# Tuning an antibody against a DUF2188 protein

How does an antibody grip a surface where opposite charges, small polar groups and an exposed isoleucine sit side by side? Covering a nonpolar group is usually favorable, but burying a charge without a partner is costly. That was the problem posed by a site of strands and loops on a DUF2188 domain-containing protein from Flavobacterium noncentrifugens.

Target sequence: MEHSIHITKTPQGWAAKCSSKCAVLFASENKNAAVLGAIEAAKRLYGKAIVFIHGIDGRILEERNI

Starting antibody Fv: VH: QVQLQQSGAEVKKPGESLKISCKGSGYSFTISSIGWVRQMPGKGLEWMGIIDSDDSETRYSPSFQGQVTISADKSISTAYMQWSSLKASDTAMYYCARILYGEFNIEYGGTVYGLDIWGQGTMVTVSS VL: DIQMTQSPSTLSASVGDRVTITCRASQSVGDTVAWYQQKPGKAPKLLIYQASKLQSGVPSRFSGSESGTEFTLTISSLQPDDFATYYCQQSYNGQITFGQGTKLEIK

The predicted pose of the binder on its target:
């Protein structure tokens, strides 16, 4: 199964989730730390995933295959 | 108490530069983002753009790209909007507002819920 | 561009009336709709977010609903303090646009 992970701005900083029902996979006040931690968590949990990195306005800015 | 305090009203002539400010207090300024909204006299609200209060990442509405500069100085919890050369058509009320973020929802596609705290506005008048 | 078409432009009503203001999105925007109240000379105030959730401190006579691309702000029993201009706003996928406004006047 192909997993999609979304990294978005949140009230507490930045967080990574696979869906609205998914628990937060990784979170940080710092965007770069959130991206790195989310990629590492996704690799550990799923092996392969597509990571969507959102801008502060919610627009998808970047897509990474891991 | 969470507040956004904007700089005072400005009366300018065409061609002059201007930088207006929006200072946040009562919350962690760097956790959220600041948006800017224009309201021309007697008209509705227009989205201008947004800045990350921490790393200064900016996104402009297409209509305002290249028209103004949005910036921030997190060391003093302040966001700015700047014109290098004002026009009479820049006459308007300018609001800053804090972004209300929420949980990501893939079904609905967004985490920006709205603008929960607004500055009092800065009236900019540009006339010959 | 996602457009928000707000109706009516002007609404006249009496204290105690139930009033409804409608916004239609030009495409699906999910629940990424907010409603604001603005009084003359004042900044807008957030009333509703996520289409139907009431912002803290906003009276419970205000409510929001959605059906497809149609969004509705309802005031169940109009009070003197409610005469103002109302705006909807969508924020789907990084595009933020406002409706053109509805002026609610006393009659």
């Amino acid at each position: 199964m192909e997993h999609s992970i979304h990294i978005t701005k949140t009230p507490q900083g930045w967080a990574a989730k696979c869906s609205s029902k998914c628990a937060v996979l990784f979170a940080s006040e710092n965007k770069n730390a959130a991206v790195l931690g989310a990629i590492e968590a996704a690799k550990r949990l799923y092996g392969k995933a597509i990571v969507f990195i959102h801008g502060i306005d919610g627009r998808i800015l970047e897509e990474r295959n891991i | 108490q969470v507040q956004l305090q904007q700089s005072g009203a400005e009366v300018k002539k065409p061609g002059e530069s201007l930088k207006i400010s929006c200072k946040g207090s009562g919350y962690s300024f760097t956790i959220s983002s600041i948006g800017w909204v224009r309201q021309m006299p007697g008209k509705g609200l227009e989205w201008m753009g947004i800045i990350d209060s921490d790393d200064s990442e900016t996104r402009y509405s297409p209509s305002f790209q290249g028209q103004v500069t949005i910036s921030a100085d997190k060391s003093i919890s302040t966001a700015y909007m700047q014109w290098s050369s004002l026009k009479a058509s820049d006459t308007a009320m300018y609001y800053c507002a804090r972004i209300l973020y929420g949980e990501f929802n893939i079904e609905y596609g967004g985490t920006v819920y709205g603008l929960d705290i607004w500055g009092q506005g800065t009236m900019v008048t540009v006339s010959s | 561009d996602i457009q928000m078409t707000q109706s009516p432009s002007t609404l006249s009503a009496s204290v105690g009336d139930r009033v409804t203001i409608t916004c239609r999105a030009s495409q699906s925007v999910g629940d990424t709709v907010a409603w604001y109240q603005q009084k003359p000379g004042k900044a807008p105030k957030l009333l509703i977010y996520q289409a139907s959730k009431l912002q803290s401190g906003v009276p419970s006579r205000f409510s929001g609903s959605e059906s497809g691309t149609e969004f509705t702000l309802t005031i169940s029993s109009l009070q003197p303090d409610d005469f103002a201009t109302y705006y909807c706003q969508q924020s789907y996928n990084g595009q933020i646009t406002f409706g053109q406004g509805t002026k609610l006047e006393i009659k």

All structures were computer models, and all outcomes were predicted from them rather than measured. Residues are numbered sequentially along each chain. Each mutant was built on and compared with the baseline, the best design up to that point.

## Heavy-chain S32Y and T111S

It seemed from the predictions that S32Y with T111S left affinity lower. Heavy-chain Ser32 in CDR-H1 had grazed target Lys9, while Thr111 in CDR-H3 had rested against target Thr8. One swap added a ring and the other removed a methyl group, but the mutant could not be placed reliably enough to judge either.

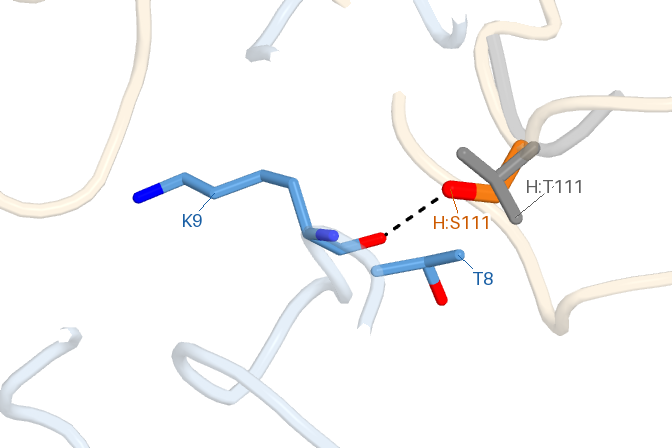
Heavy-chain T111S is shown near target Thr8 and Lys9, with the old side chain gray, the new one orange and target residues blue. These views use one predicted model apiece and draw its polar contacts as dashes; the description keeps to bonds found in a majority of the models.

## Heavy-chain E57F

Introduced into CDR-H2, E57F was roughly neutral for predicted binding. Heavy-chain Glu57 had formed a salt bridge with target Lys31 and leaned on target Ile56. Phenylalanine kept only the Ile56 contact, and the bridge from heavy-chain Asp52 to target Lys9 also vanished. Nonpolar packing may have offset those losses. The swap was not kept.

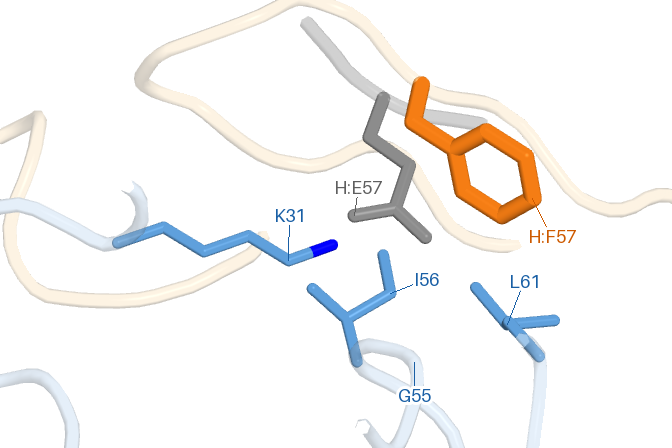
Heavy-chain E57F is shown with target Lys31, Gly55, Ile56 and Leu61.

## Heavy-chain D52T and Y101Q

With D52T and Y101Q, affinity was expected to decrease. In CDR-H2, Asp52 had paired with target Lys9 and touched target Ile56. In CDR-H3, Tyr101 had lain across target Lys9, Thr10, Pro11 and Ile56, hydrogen-bonding to the Ile56 backbone. No dependable complex emerged, so losing the charge, the ring or both could have been responsible.

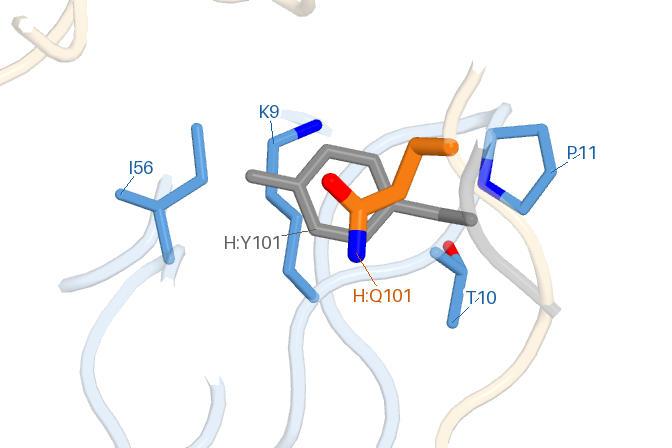
Heavy-chain Y101Q is shown with target Lys9, Thr10, Pro11 and Ile56.

## Heavy-chain D52Y and light-chain G94V

In terms of modelled binding, D52Y with G94V made the antibody far inferior to the baseline. The first swap removed the acid facing target Lys9. The second enlarged light-chain Gly94 in CDR-L3, whose backbone had hydrogen-bonded to that of target Asp57. Crowding was plausible at either spot, though the mutant's placement was too uncertain to tell.

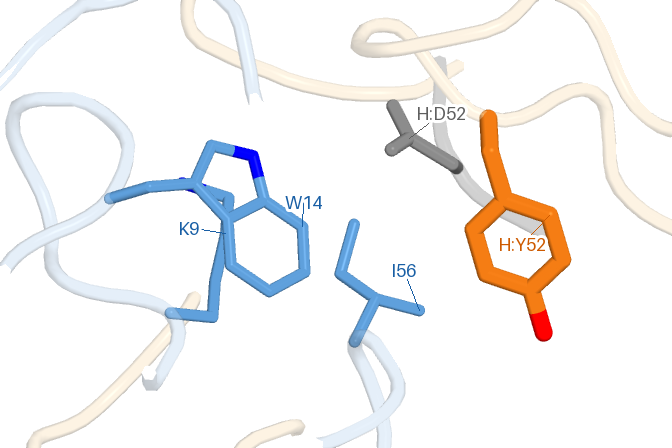
Heavy-chain D52Y is shown with target Lys9, Trp14 and Ile56.

## Heavy-chain Y101E and light-chain N93T

The Y101E and N93T mutant greatly underperformed the baseline in predicted binding. Light-chain Asn93 in CDR-L3 had only brushed target Asp57, Gly58 and Arg59, whereas heavy-chain Tyr101 had packed broadly. Putting a charge in place of that ring was the likelier culprit, but there was no trustworthy structure to check.

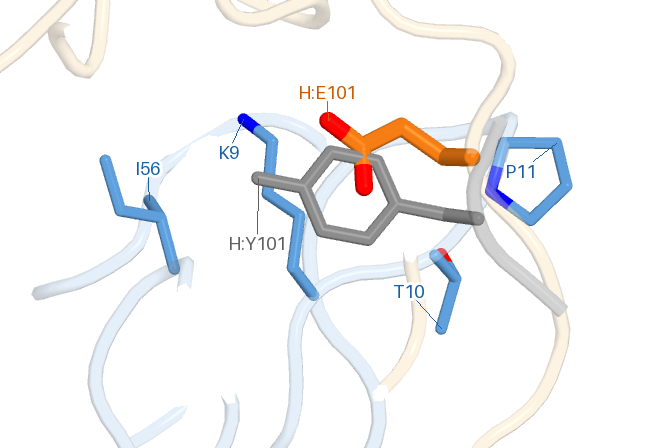
Heavy-chain Y101E is shown with target Lys9, Thr10, Pro11 and Ile56.

## Heavy-chain S28K and N105D

It appeared that S28K with N105D left computed affinity higher. Ser28 in CDR-H1 had made no lasting contact, but the longer, positive lysine formed a salt bridge with target Glu29. Asn105 in CDR-H3 had skimmed target Ser20, and aspartate there found no stable partner. The new charge pair was the most visible explanation, although neither swap was tested alone. Both entered the baseline.

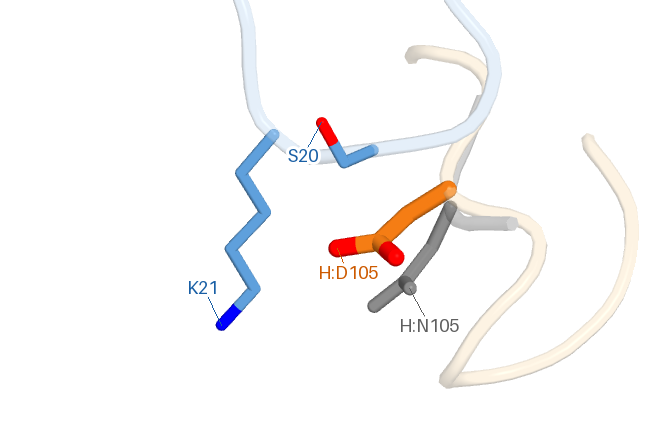
Heavy-chain N105D is shown with target Ser20 and Lys21.

## Heavy-chain T30V and S33Y

Introduced together into CDR-H1, T30V and S33Y were a large setback for predicted binding. Heavy-chain Thr30 and Ser33 had both lightly touched target Lys9, and the serine also target Ile56. The models settled on no clear arrangement. A tyrosine may not have fitted there, since light contact need not mean spare room.

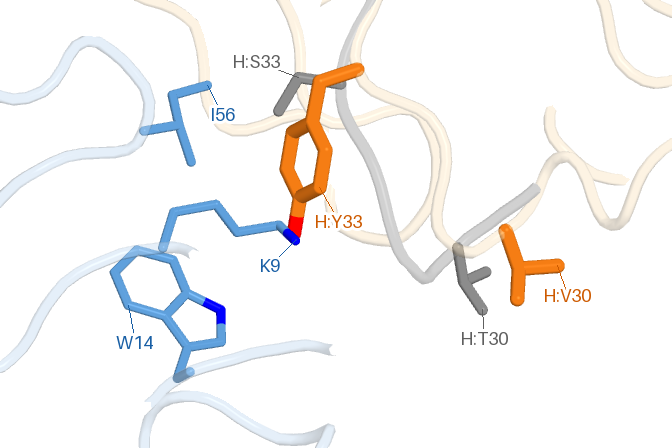
Heavy-chain S33Y and T30V are shown with target Lys9, Trp14 and Ile56.

## Heavy-chain D52S and Y101M

Given D52S and Y101M, affinity was predicted to fall sharply. Serine lacked the charge that had paired with target Lys9. Methionine was nonpolar, but offered neither tyrosine's flat face nor a hydroxyl for the backbone of target Ile56. Either loss might have mattered, as no reliable binding geometry was found.

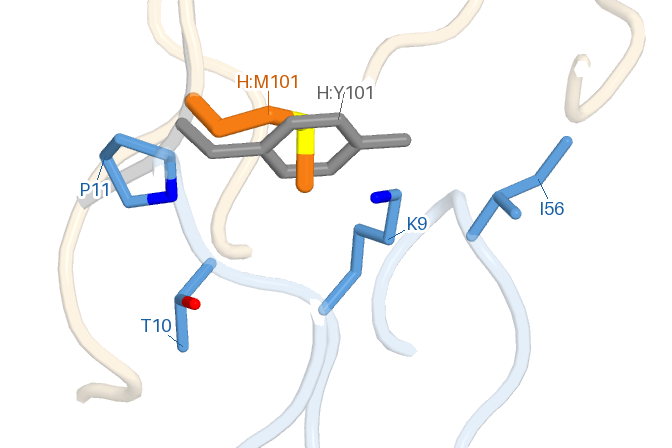
Heavy-chain Y101M is shown with target Lys9, Thr10, Pro11 and Ile56.

## Heavy-chain Y101N

For modelled binding, Y101N alone made the antibody inferior to the baseline. Asparagine still met target Lys9 and Thr10, but gave up Pro11, Ile56 and the backbone hydrogen bond. Elsewhere, heavy-chain Asp52 lost its salt bridge, and gains such as a hydrogen bond from heavy-chain Asp54 to target Asn30 did not compensate. This single swap isolated the tyrosine's value, which probably lay in its reach across two stretches of the target.

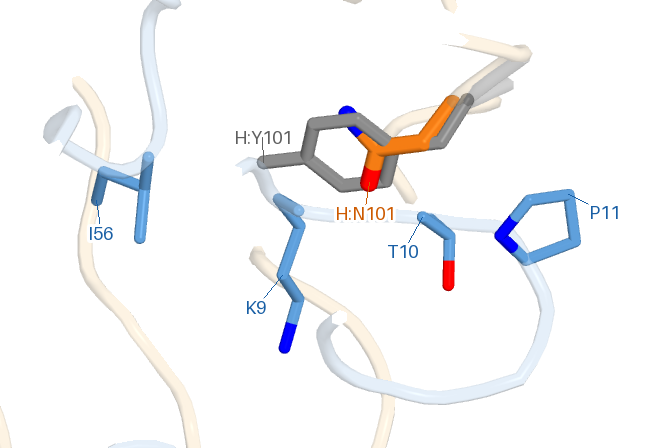
Heavy-chain Y101N is shown with target Lys9, Thr10, Pro11 and Ile56.

## Heavy-chain S33A and Y108K

The S33A and Y108K mutant roughly paralleled the baseline in computed binding. The alanine still grazed target Ile56, and position 108 in CDR-H3 had no persistent contact before or after. The bridge from heavy-chain Asp52 to target Lys9 dropped out at no evident cost. Neither swap was carried forward.

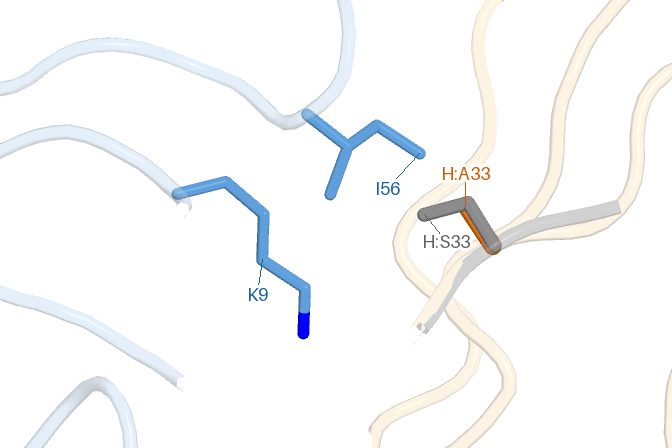
Heavy-chain S33A is shown with target Lys9 and Ile56.

## Heavy-chain I106F and V112I

The models suggested that I106F with V112I, both in CDR-H3, left affinity higher. Heavy-chain Ile106 had scarcely reached target His6, whereas phenylalanine settled against target His6, Ser19 and Ser20. The larger heavy-chain Ile112 preserved valine's contact with target Asp57.

Added packing plausibly outweighed the losses elsewhere: heavy-chain Asp52's salt bridge and heavy-chain Tyr101's packing against target Thr10 and Ile56. Both swaps joined the baseline, with the credit undivided.

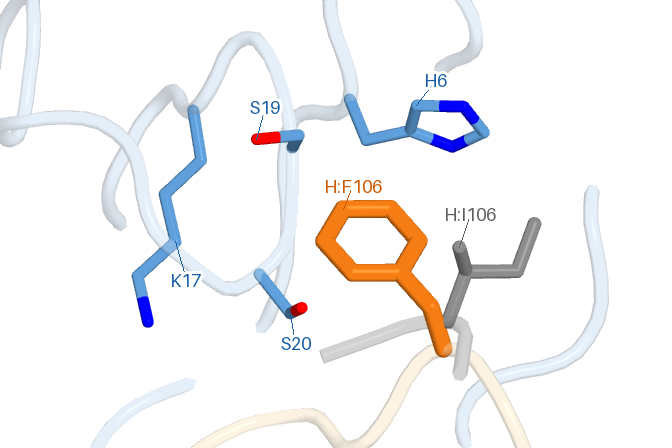
Heavy-chain I106F is shown with target His6, Lys17, Ser19 and Ser20.

## Heavy-chain D52V and T111D

Introduced into this baseline, D52V and T111D were a major setback for predicted binding. Valine retained contact with target Ile56 and added Lys9. Heavy-chain Thr111, however, had been hydrogen-bonding to the backbone of target Lys9, and aspartate held no steady contact. Heavy-chain Tyr101's hydrogen bond and heavy-chain Glu57's salt bridge also disappeared, despite new CDR-H2 contacts with target Trp14 and Lys31. An unpartnered charge may have unsettled the interface.

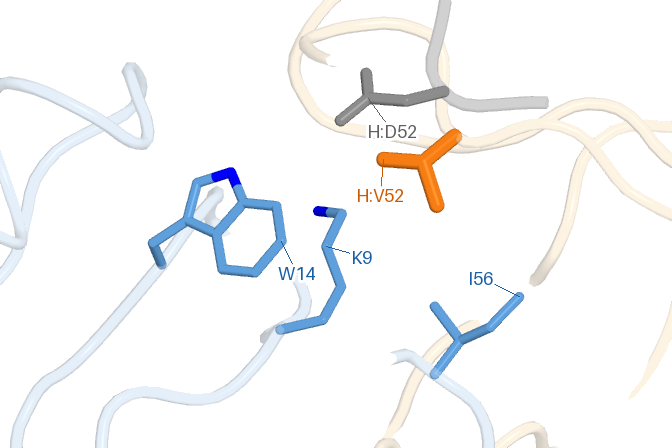
Heavy-chain D52V is shown with target Lys9, Trp14 and Ile56.

## Heavy-chain E103F and light-chain N93F

With E103F and N93F, affinity was expected to drop steeply. In CDR-H3, replacing Glu103 traded a salt bridge with target Lys17 for packing against target Thr10 and Pro11. Light-chain Phe93, like the asparagine, only skirted the target. Possibly the new rings buried too little surface to repay the lost charge pair.

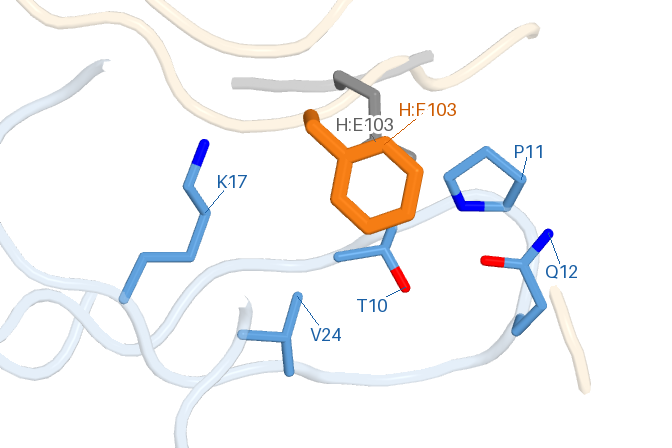
Heavy-chain E103F is shown with target Thr10, Pro11, Gln12, Lys17 and Val24.

## Heavy-chain F106I and light-chain N93T

In terms of predicted binding, F106I with N93T put the antibody about on par with the baseline, which stayed unchanged. The restored isoleucine only brushed target His6 and Ser20. Meanwhile, light-chain Thr93 packed against target Arg59, heavy-chain Phe104 met target His6, and heavy-chain Asp52 regained its bridge. Either these gains compensated, or the ring at heavy-chain 106 mattered less than its contacts implied.

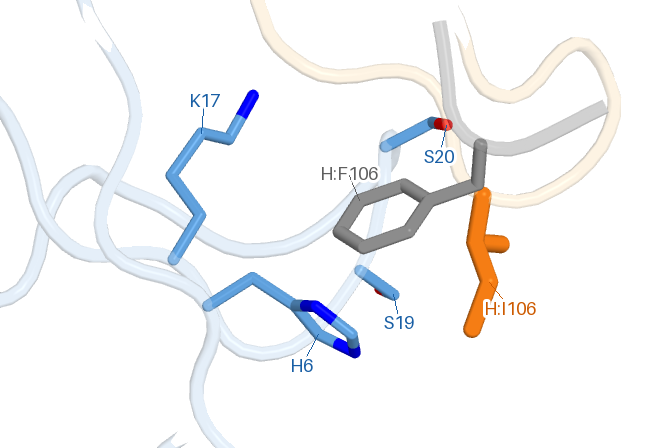
Heavy-chain F106I is shown with target His6, Lys17, Ser19 and Ser20.

## Heavy-chain G110N

The G110N mutant outperformed the baseline in modelled binding, and the swap was kept. Gly110 in CDR-H3 had faintly touched target Asp57 and Gly58, while asparagine made no consistent contact. The contacts did not explain the gain, though replacing a flexible glycine might have steadied the loop.

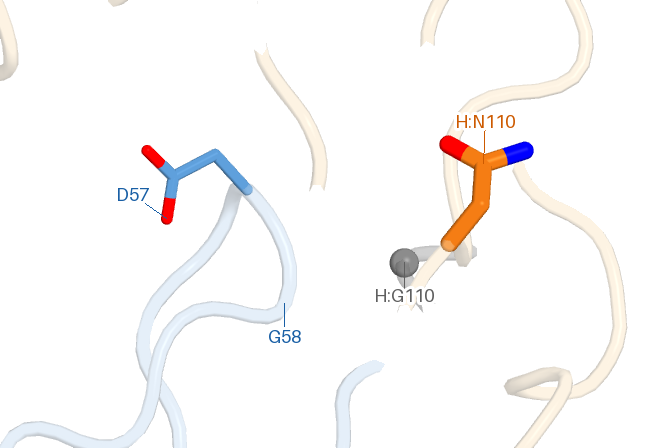
Heavy-chain G110N is shown with target Asp57 and Gly58.

## What this target wants from a binder

The best design carried heavy-chain S28K, N105D, I106F, G110N and V112I. It was predicted to bind far better than the start, with a confidently modelled interface.

Final sequence: VH: QVQLQQSGAEVKKPGESLKISCKGSGYKFTISSIGWVRQMPGKGLEWMGIIDSDDSETRYSPSFQGQVTISADKSISTAYMQWSSLKASDTAMYYCARILYGEFDFEYGNTIYGLDIWGQGTMVTVSS VL: DIQMTQSPSTLSASVGDRVTITCRASQSVGDTVAWYQQKPGKAPKLLIYQASKLQSGVPSRFSGSESGTEFTLTISSLQPDDFATYYCQQSYNGQITFGQGTKLEIK

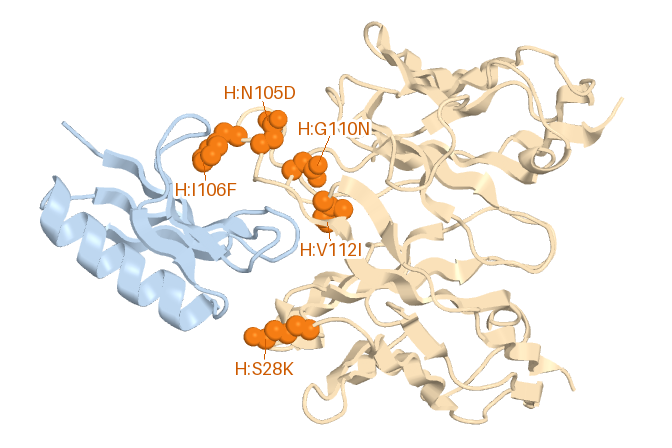
The whole final complex is shown with the target pale blue, the binder pale orange and side chains that differ from the start as orange spheres.

The predictions favored an interface carried by the heavy chain. The clearest preference was for heavy-chain Tyr101, spanning target Lys9 and Ile56 and hydrogen-bonding to the latter's backbone. Every mutant that replaced it fared worse. Heavy-chain Ile50, Asp52 and Glu57 also surrounded target Ile56, while heavy-chain Ile31 and Thr111 hydrogen-bonded with target Lys9.

Around that core, the favored design placed complementary charges at heavy-chain Lys28 and Glu57, facing target Glu29 and Lys31, although phenylalanine was tolerated at 57. It used large nonpolar side chains at heavy-chain 104, 106 and 112, and asparagine was preferred to glycine at heavy-chain 110.

On the weaker evidence of paired swaps, the predictions argued against replacing heavy-chain Asp52, Glu103 or Thr111, even though neither acid held a salt bridge in the final model. They likewise discouraged adding bulk at heavy-chain 32 and 33 or light-chain 94, where the favored design kept its small residues.